User: The target is the bacterial ribonuclease VapC: MILVDSSVWIDYFRSADTPQVALLDSLFGRSPIAVGDLIAAEVLQGIRDDREYKLVKKTLEAFDHIDLAGYALAVRASENYRALRAKGVTIRKTIDTLIATRCIEDDLTLLHADRDFHPFTEYLGLKVAYSET

The starting nanobody, numbered sequentially, is: QVQLQESGGGLVQAGGSLRLSCAASGRTSGIILVAWFRQTPGKEREFVAAIFWRNGYTLYADSVKGRLTISRGNAKNTVSLQMNVLKPDDTAVYYCAALALSEDKGWAYWGQGTQVTVSS

Predicted structure:
Amino acid sequence: MILVDSSVWIDYFRSADTPQVALLDSLFGRSPIAVGDLIAAEVLQGIRDDREYKLVKKTLEAFDHIDLAGYALAVRASENYRALRAKGVTIRKTIDTLIATRCIEDDLTLLHADRDFHPFTEYLGLKVAYSET
Amino acid sequence: QVQLQESGGGLVQAGGSLRLSCAASGRTSGIILVAWFRQTPGKEREFVAAIFWRNGYTLYADSVKGRLTISRGNAKNTVSLQMNVLKPDDTAVYYCAALALSEDKGWAYWGQGTQVTVSS
Repeated sequence: MILVDSSVWIDYFRSADTPQVALLDSLFGRSPIAVGDLIAAEVLQGIRDDREYKLVKKTLEAFDHIDLAGYALAVRASENYRALRAKGVTIRKTIDTLIATRCIEDDLTLLHADRDFHPFTEYLGLKVAYSET
Repeated sequence: QVQLQESGGGLVQAGGSLRLSCAASGRTSGIILVAWFRQTPGKEREFVAAIFWRNGYTLYADSVKGRLTISRGNAKNTVSLQMNVLKPDDTAVYYCAALALSEDKGWAYWGQGTQVTVSS
């Protein structure tokens, strides 16, 4: 199952020409695609036009959903944050720690376009989606 | 700008079929997805189905799976909604919508709607 970060969803809905958008496009119908609850919040809160909001909201609702919130996961995320800080890395956004920790814990693959996830891959075993040739 | 025009609505008996069409015109190169929604009086528009423009992947509301099929139409820049085994509960105004990029911004465009009436 592929969890898609808000950075990639936003780029997809803006038709950005990025490797991550191209990869997401190729995964439809070939791998299960999931939307996290907090990821949906980030995508939807950024939409100012009500008609666009309604269309994107209903589109995201049609994918599989994953909960990124919850007390047990929050504790595990704080442990991962502290482990990276011990390596000299400070993660700026709590949501990134929650996303990465859910993926590590549930053995999910993350599709992202945000350098802030690199330390989780490097030190904590976060799996990321990329083109394989 | 994208303009959308629905057609193919009408009156049909329960168990019957209709084929709706949505024709897109204007700056269609920026279309990301096209969707069908439906609305009964006094309710919000309900999602029916969507098709992603570049890869043809389709999504359906649970209420319509197996009876309604969204596809690219035969004519350029068209989308079809094949509606089979129609029920009185399918009676609604059906709207075509597109998410499209215009001037580096995403925009949602909506058609005027086409009435579908299913008699018992």

Reply: All structures and binding effects here are computed, and none has been tested experimentally.

User: What does Leu33Glu + Leu99Ile do? In the binder, CDR1's Leu33 touches target Leu55 and Thr59, while CDR3's Leu99 touches target Phe13, Glu52 and Leu55.

Reply: Predicted binding is much weaker, so the start remains the working design. No reliable pose emerges, possibly because a charge beside target Leu55 is costly to bury.

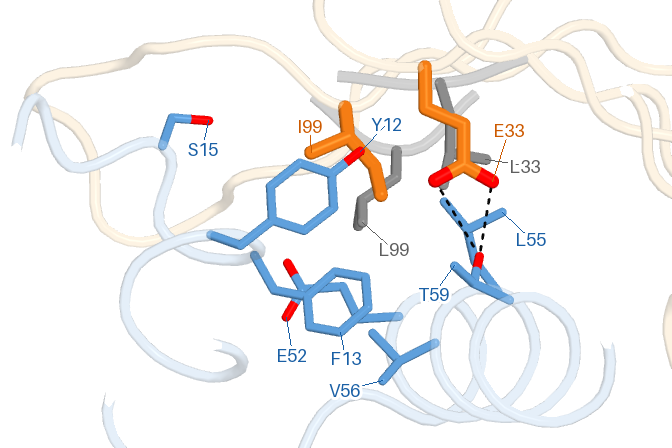
Leu33Glu + Leu99Ile near target Phe13, Leu55 and Thr59, with old side chains gray, new ones orange and target residues blue. In every panel, a dashed line is a polar contact in that particular model; the discussion ignores those that don't recur across predictions.

User: And Ala98Leu + Ala108Tyr in CDR3? Ala98 grazes target Leu55, and Ala108 rests against target Arg51 and Glu52.

Reply: This step is expected to hurt. The binder's placement becomes uncertain; the larger side chains may crowd the target helix.

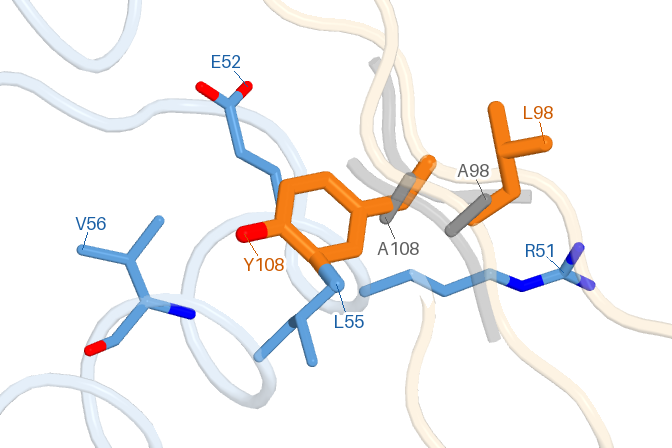
Ala98Leu + Ala108Tyr beside target Arg51, Glu52 and Leu55.

User: What about Phe52Trp + Tyr57Ala + Leu59Lys in CDR2? Phe52 contacts target Tyr12, Phe28, Thr59 and Phe63; Tyr57 meets target Phe28 and Gly29; Leu59 meets target Thr59, Ala62 and Phe63.

Reply: Computed binding goes down sharply, with no dependable pose. Added bulk, a lost ring or a new charge could each disturb this largely hydrophobic patch.

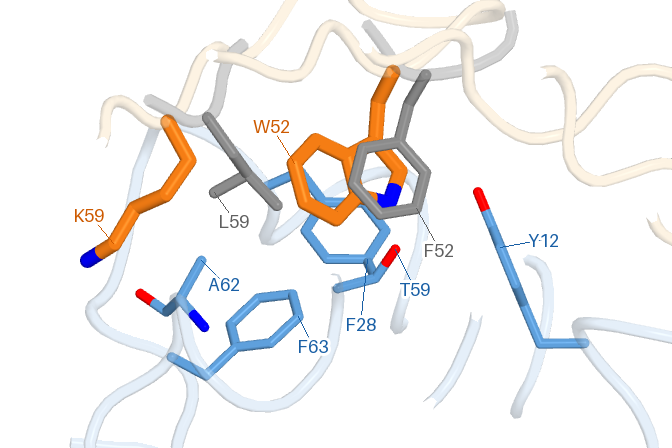
Phe52Trp + Leu59Lys near target Phe28, Ala62 and Phe63.

User: Next is Phe52Leu + Leu101Arg + Gly106Asn. Phe52 sits on that same patch; in CDR3, Leu101 brushes target Arg14 and Ser15, and Gly106 brushes target Glu52.

Reply: Predicted binding is much stronger, and this becomes the working design. The pose shifts, placing Leu52 against target Ala62 and Phe63. Arg101 hydrogen-bonds to target Tyr12's backbone and lies against that residue and Ser15, while Asn106 only grazes target Glu52. The new bond may anchor CDR3, though no single change can take the credit.

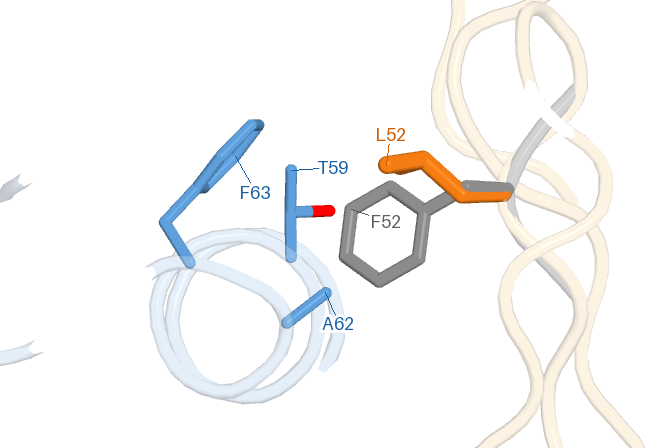
Phe52Leu near target Ala62 and Phe63, with the old binder overlaid on the new pose.

User: How does Arg54Tyr + Ser102Arg + Asn106Asp fare? CDR2's Arg54 forms a salt bridge and hydrogen bond with target Asp25 and touches target Phe28. CDR3's Ser102 bonds backbone to backbone with target Phe13, and Asn106 grazes target Glu52.

Reply: It is expected to hurt badly. No clear pose forms. Losing the salt bridge and bringing a negative charge near target Glu52 are both plausible causes.

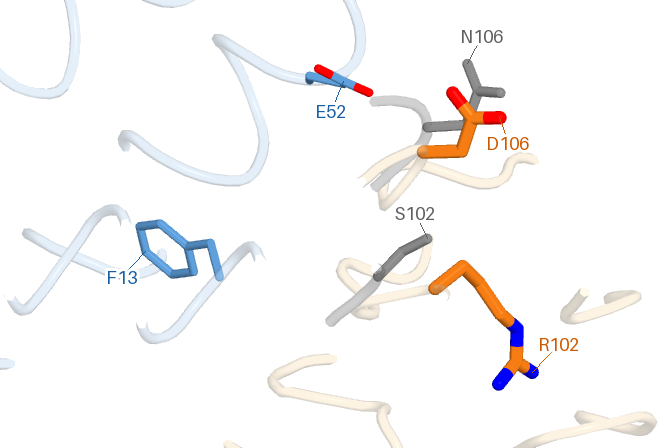
Ser102Arg + Asn106Asp near target Phe13 and Glu52, overlaid on the earlier pose.

User: And Ala98Ser + Leu99Phe? Ala98 skims target Leu55, while Leu99 now contacts target Leu55, Val56 and Thr59.

Reply: Computed binding falls steeply, leaving the placement unresolved. A rigid ring may fit poorly against this helix, or serine may be too polar there.

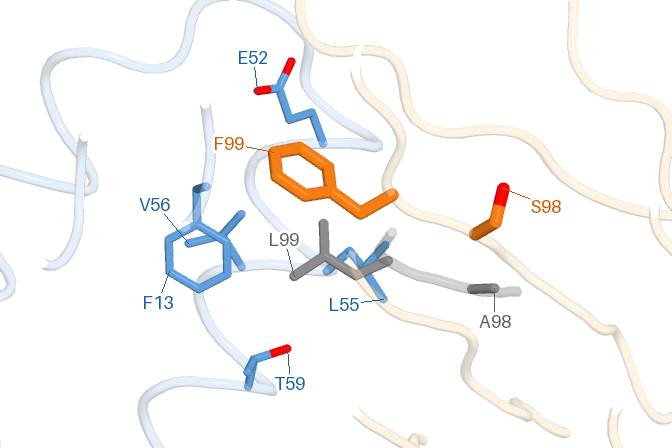
Ala98Ser + Leu99Phe beside target Leu55, Val56 and Thr59.

User: What of Leu52Asn + Trp107Phe? Leu52 touches target Ala62 and Phe63. CDR3's Trp107 lies against target Phe13 and Arg14, and its backbone hydrogen-bonds to target Glu52.

Reply: Predicted binding is far weaker, without a trustworthy pose. Both changes remove nonpolar surface, which probably loosens the packing.

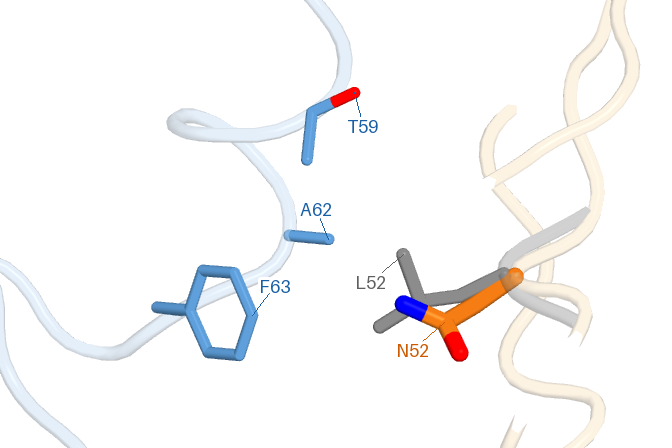
Leu52Asn near target Ala62 and Phe63, overlaid on the earlier pose.

User: Consider Arg101Ser + Ser102Tyr. The old residues hydrogen-bond to the target backbone at Tyr12 and Phe13, respectively.

Reply: Computed binding goes down. In a shifted pose, Ser101 bonds to target Arg14's backbone, while Tyr102 finds no lasting contact. The new bond may not make up for those lost.

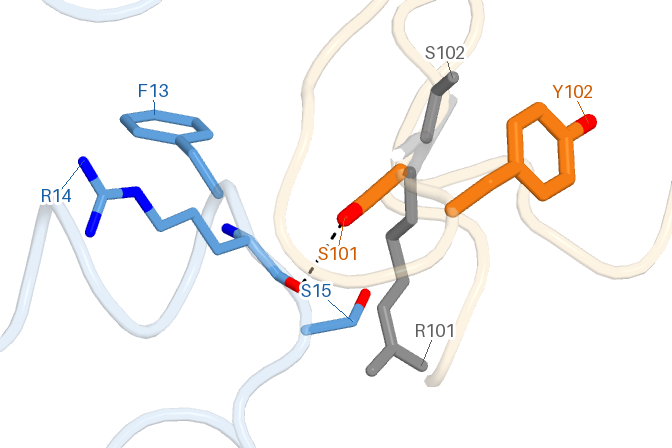
Arg101Ser + Ser102Tyr near target Phe13, Arg14 and Ser15, with the old binder overlaid on the new pose.

User: And Arg101Lys + Ala108Gly? Arg101 holds target Tyr12 and Ser15, and Ala108 touches target Glu52.

Reply: The pair is expected to hurt greatly. The binder moves, with Lys101 only brushing target Arg14 and Ser15, and Gly108 skimming the surface around target Glu52. Lysine keeps the charge but loses the hydrogen bond, and glycine offers no side chain to pack; either could matter.

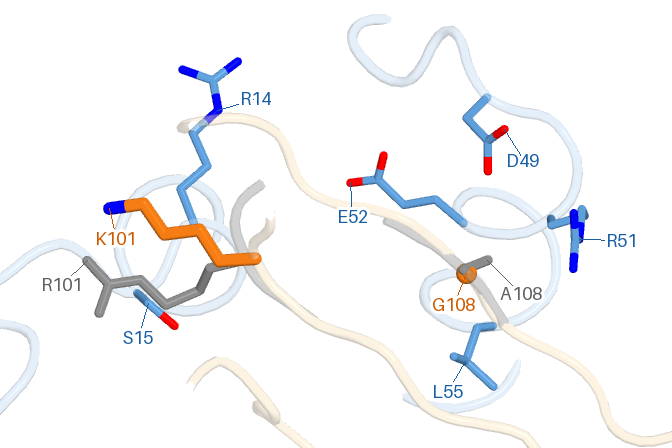
Arg101Lys + Ala108Gly near target Arg14, Ser15 and Glu52, with the old binder overlaid on the new pose.

User: What follows from Leu33Tyr + Tyr57Phe + Leu99Thr? Leu33 meets target Lys58 and Thr59, Tyr57 meets target Ala62, and Leu99 meets target Leu55, Val56 and Thr59.

Reply: Predicted binding is much weaker, and the pose is uncertain. Leucines may suit this helix better than a bulky ring or a small polar group.

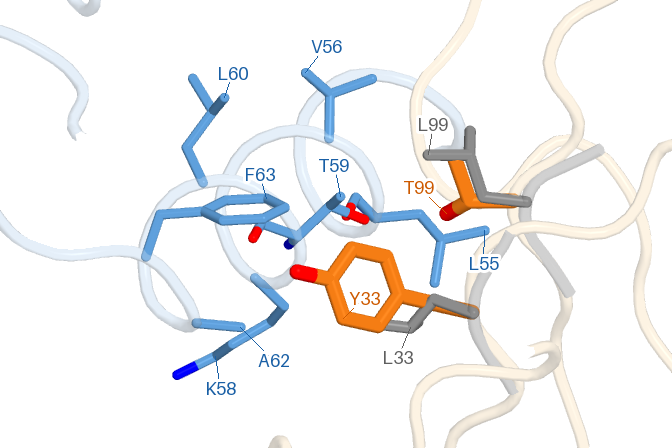
Leu33Tyr + Leu99Thr near target Leu55, Lys58 and Thr59, overlaid on the earlier pose.

User: How about Arg54Lys + Asn55Ser in CDR2? Arg54 engages target Asp25 and Phe28, while Asn55 grazes target Gly29.

Reply: Computed binding goes up, making this the working design. Lys54 touches target Asp25 without the salt bridge, and a shift brings Leu52, Ser55 and Tyr57 onto target Phe28. Packing around that ring may outweigh the lost bonds, so the salt bridge appears dispensable.

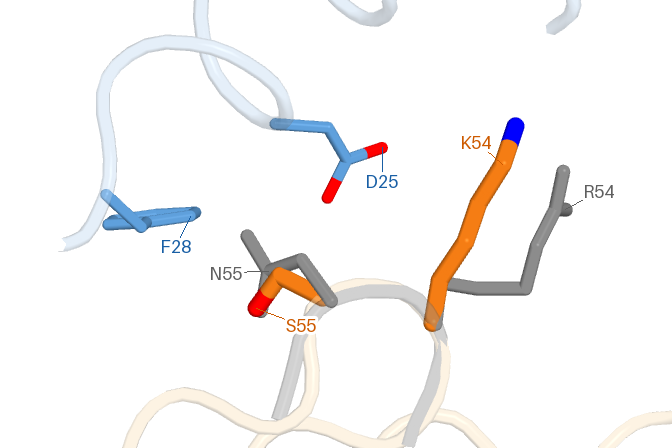
Arg54Lys + Asn55Ser near target Asp25 and Phe28, with the old binder overlaid on the new pose.

User: Then Leu52Ala + Tyr57Phe? Both old residues touch target Phe28, and Tyr57 also reaches target Gly29.

Reply: Predicted binding weakens greatly, with no settled pose. Alanine may be too short to cover target Phe28, though losing tyrosine's hydroxyl could also contribute.

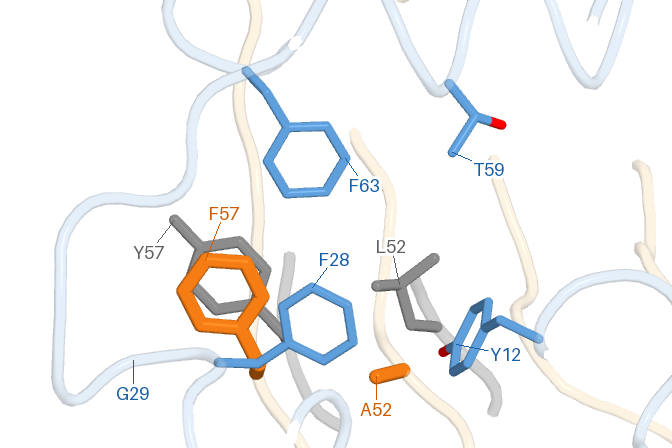
Leu52Ala + Tyr57Phe beside target Phe28 and Gly29.

User: What does Lys54Ile + Leu99Tyr do? Lys54 contacts target Asp25, and Leu99 now contacts target Glu52 and Leu55.

Reply: Computed binding drops sharply. Ile54 still touches target Asp25, and Tyr99 adds target Phe13 and Val56. However, Asn106 loses a hydrogen bond to target Glu52, and Arg101 leaves target Ser15. The ring may disturb CDR3, or isoleucine may suit its acidic neighbor poorly.

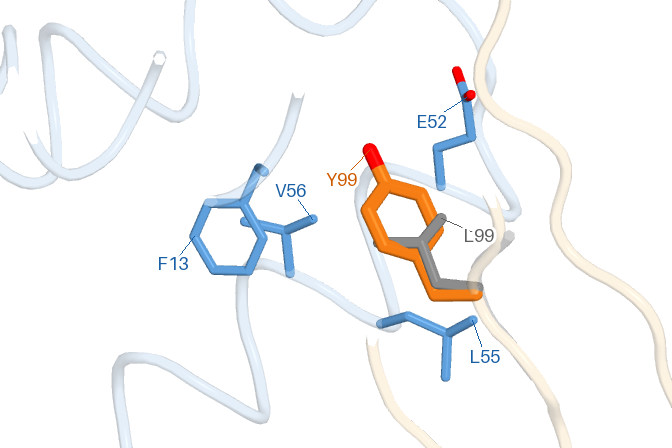
Leu99Tyr among target Phe13, Glu52, Leu55 and Val56.

User: And Leu99Tyr + Ala108Lys? Leu99 rests on target Glu52 and Leu55, and Ala108 on target Arg51.

Reply: This step is expected to hurt severely. The binder cannot be placed reliably; tyrosine may crowd the interface, and lysine may repel target Arg51.

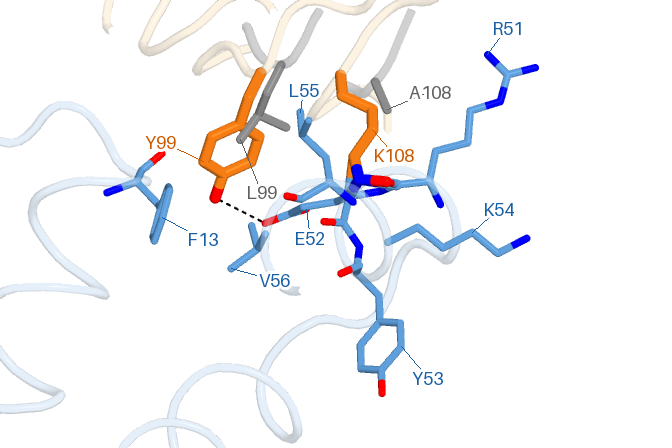
Leu99Tyr + Ala108Lys near target Phe13, Arg51 and Glu52.

User: What about Gly56Arg + Ala108Val? CDR2's Gly56 has no consistent target contact, and Ala108 touches target Arg51.

Reply: It is expected to help, and both changes join the working design. Val108 contacts target Arg51, Glu52 and Leu55, while Leu99 gains target Phe13. Valine plausibly fills space along the helix. Arg56 finds no steady partner, but an indirect contribution remains possible.

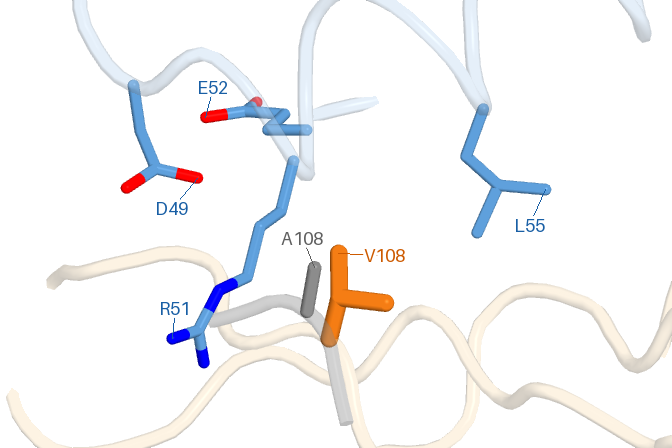
Ala108Val beside target Arg51, Glu52 and Leu55.

User: Which design is best overall?

Reply: The one carrying Phe52Leu + Arg54Lys + Asn55Ser + Gly56Arg + Leu101Arg + Gly106Asn + Ala108Val has much stronger predicted binding than the start, and a confidently modeled interface.

Its sequence is: QVQLQESGGGLVQAGGSLRLSCAASGRTSGIILVAWFRQTPGKEREFVAAILWKSRYTLYADSVKGRLTISRGNAKNTVSLQMNVLKPDDTAVYYCAALARSEDKNWVYWGQGTQVTVSS

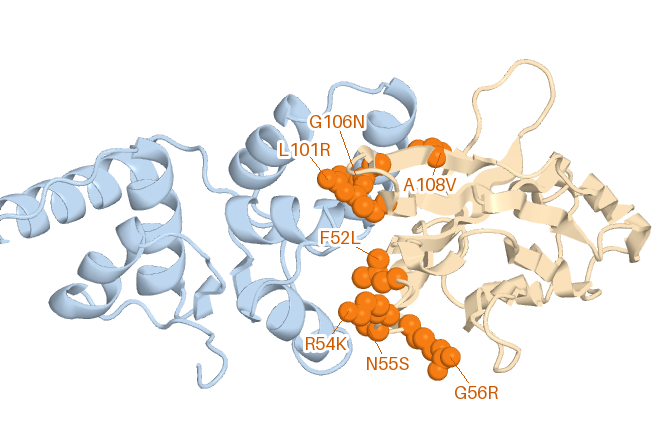
The final complex, with the target pale blue, the binder pale orange and changed side chains as orange spheres.

User: What does this target want from a binder?

Reply: The predictions favor hydrophobic packing edged with hydrogen bonds. Binder Leu52, Ser55 and Tyr57 gather around target Phe28, binder Leu59 covers target Ala62 and Phe63, and binder Ile32 and Leu99 meet target Phe13. The helix bearing target Leu55 takes binder Leu33 and Val108, plus framework Phe37 and Phe47. Polar Arg101 and Asn106 in the binder bond to the target backbone at Arg14 and Phe13, with Asn106 also bonding to target Glu52.

They favor medium aliphatic side chains at binder positions 33, 52, 99 and 108, and disfavor variants bringing rings, polar or charged groups, or very small residues there, as well as those replacing Arg101. Since every step combines changes, these individual preferences remain inferences.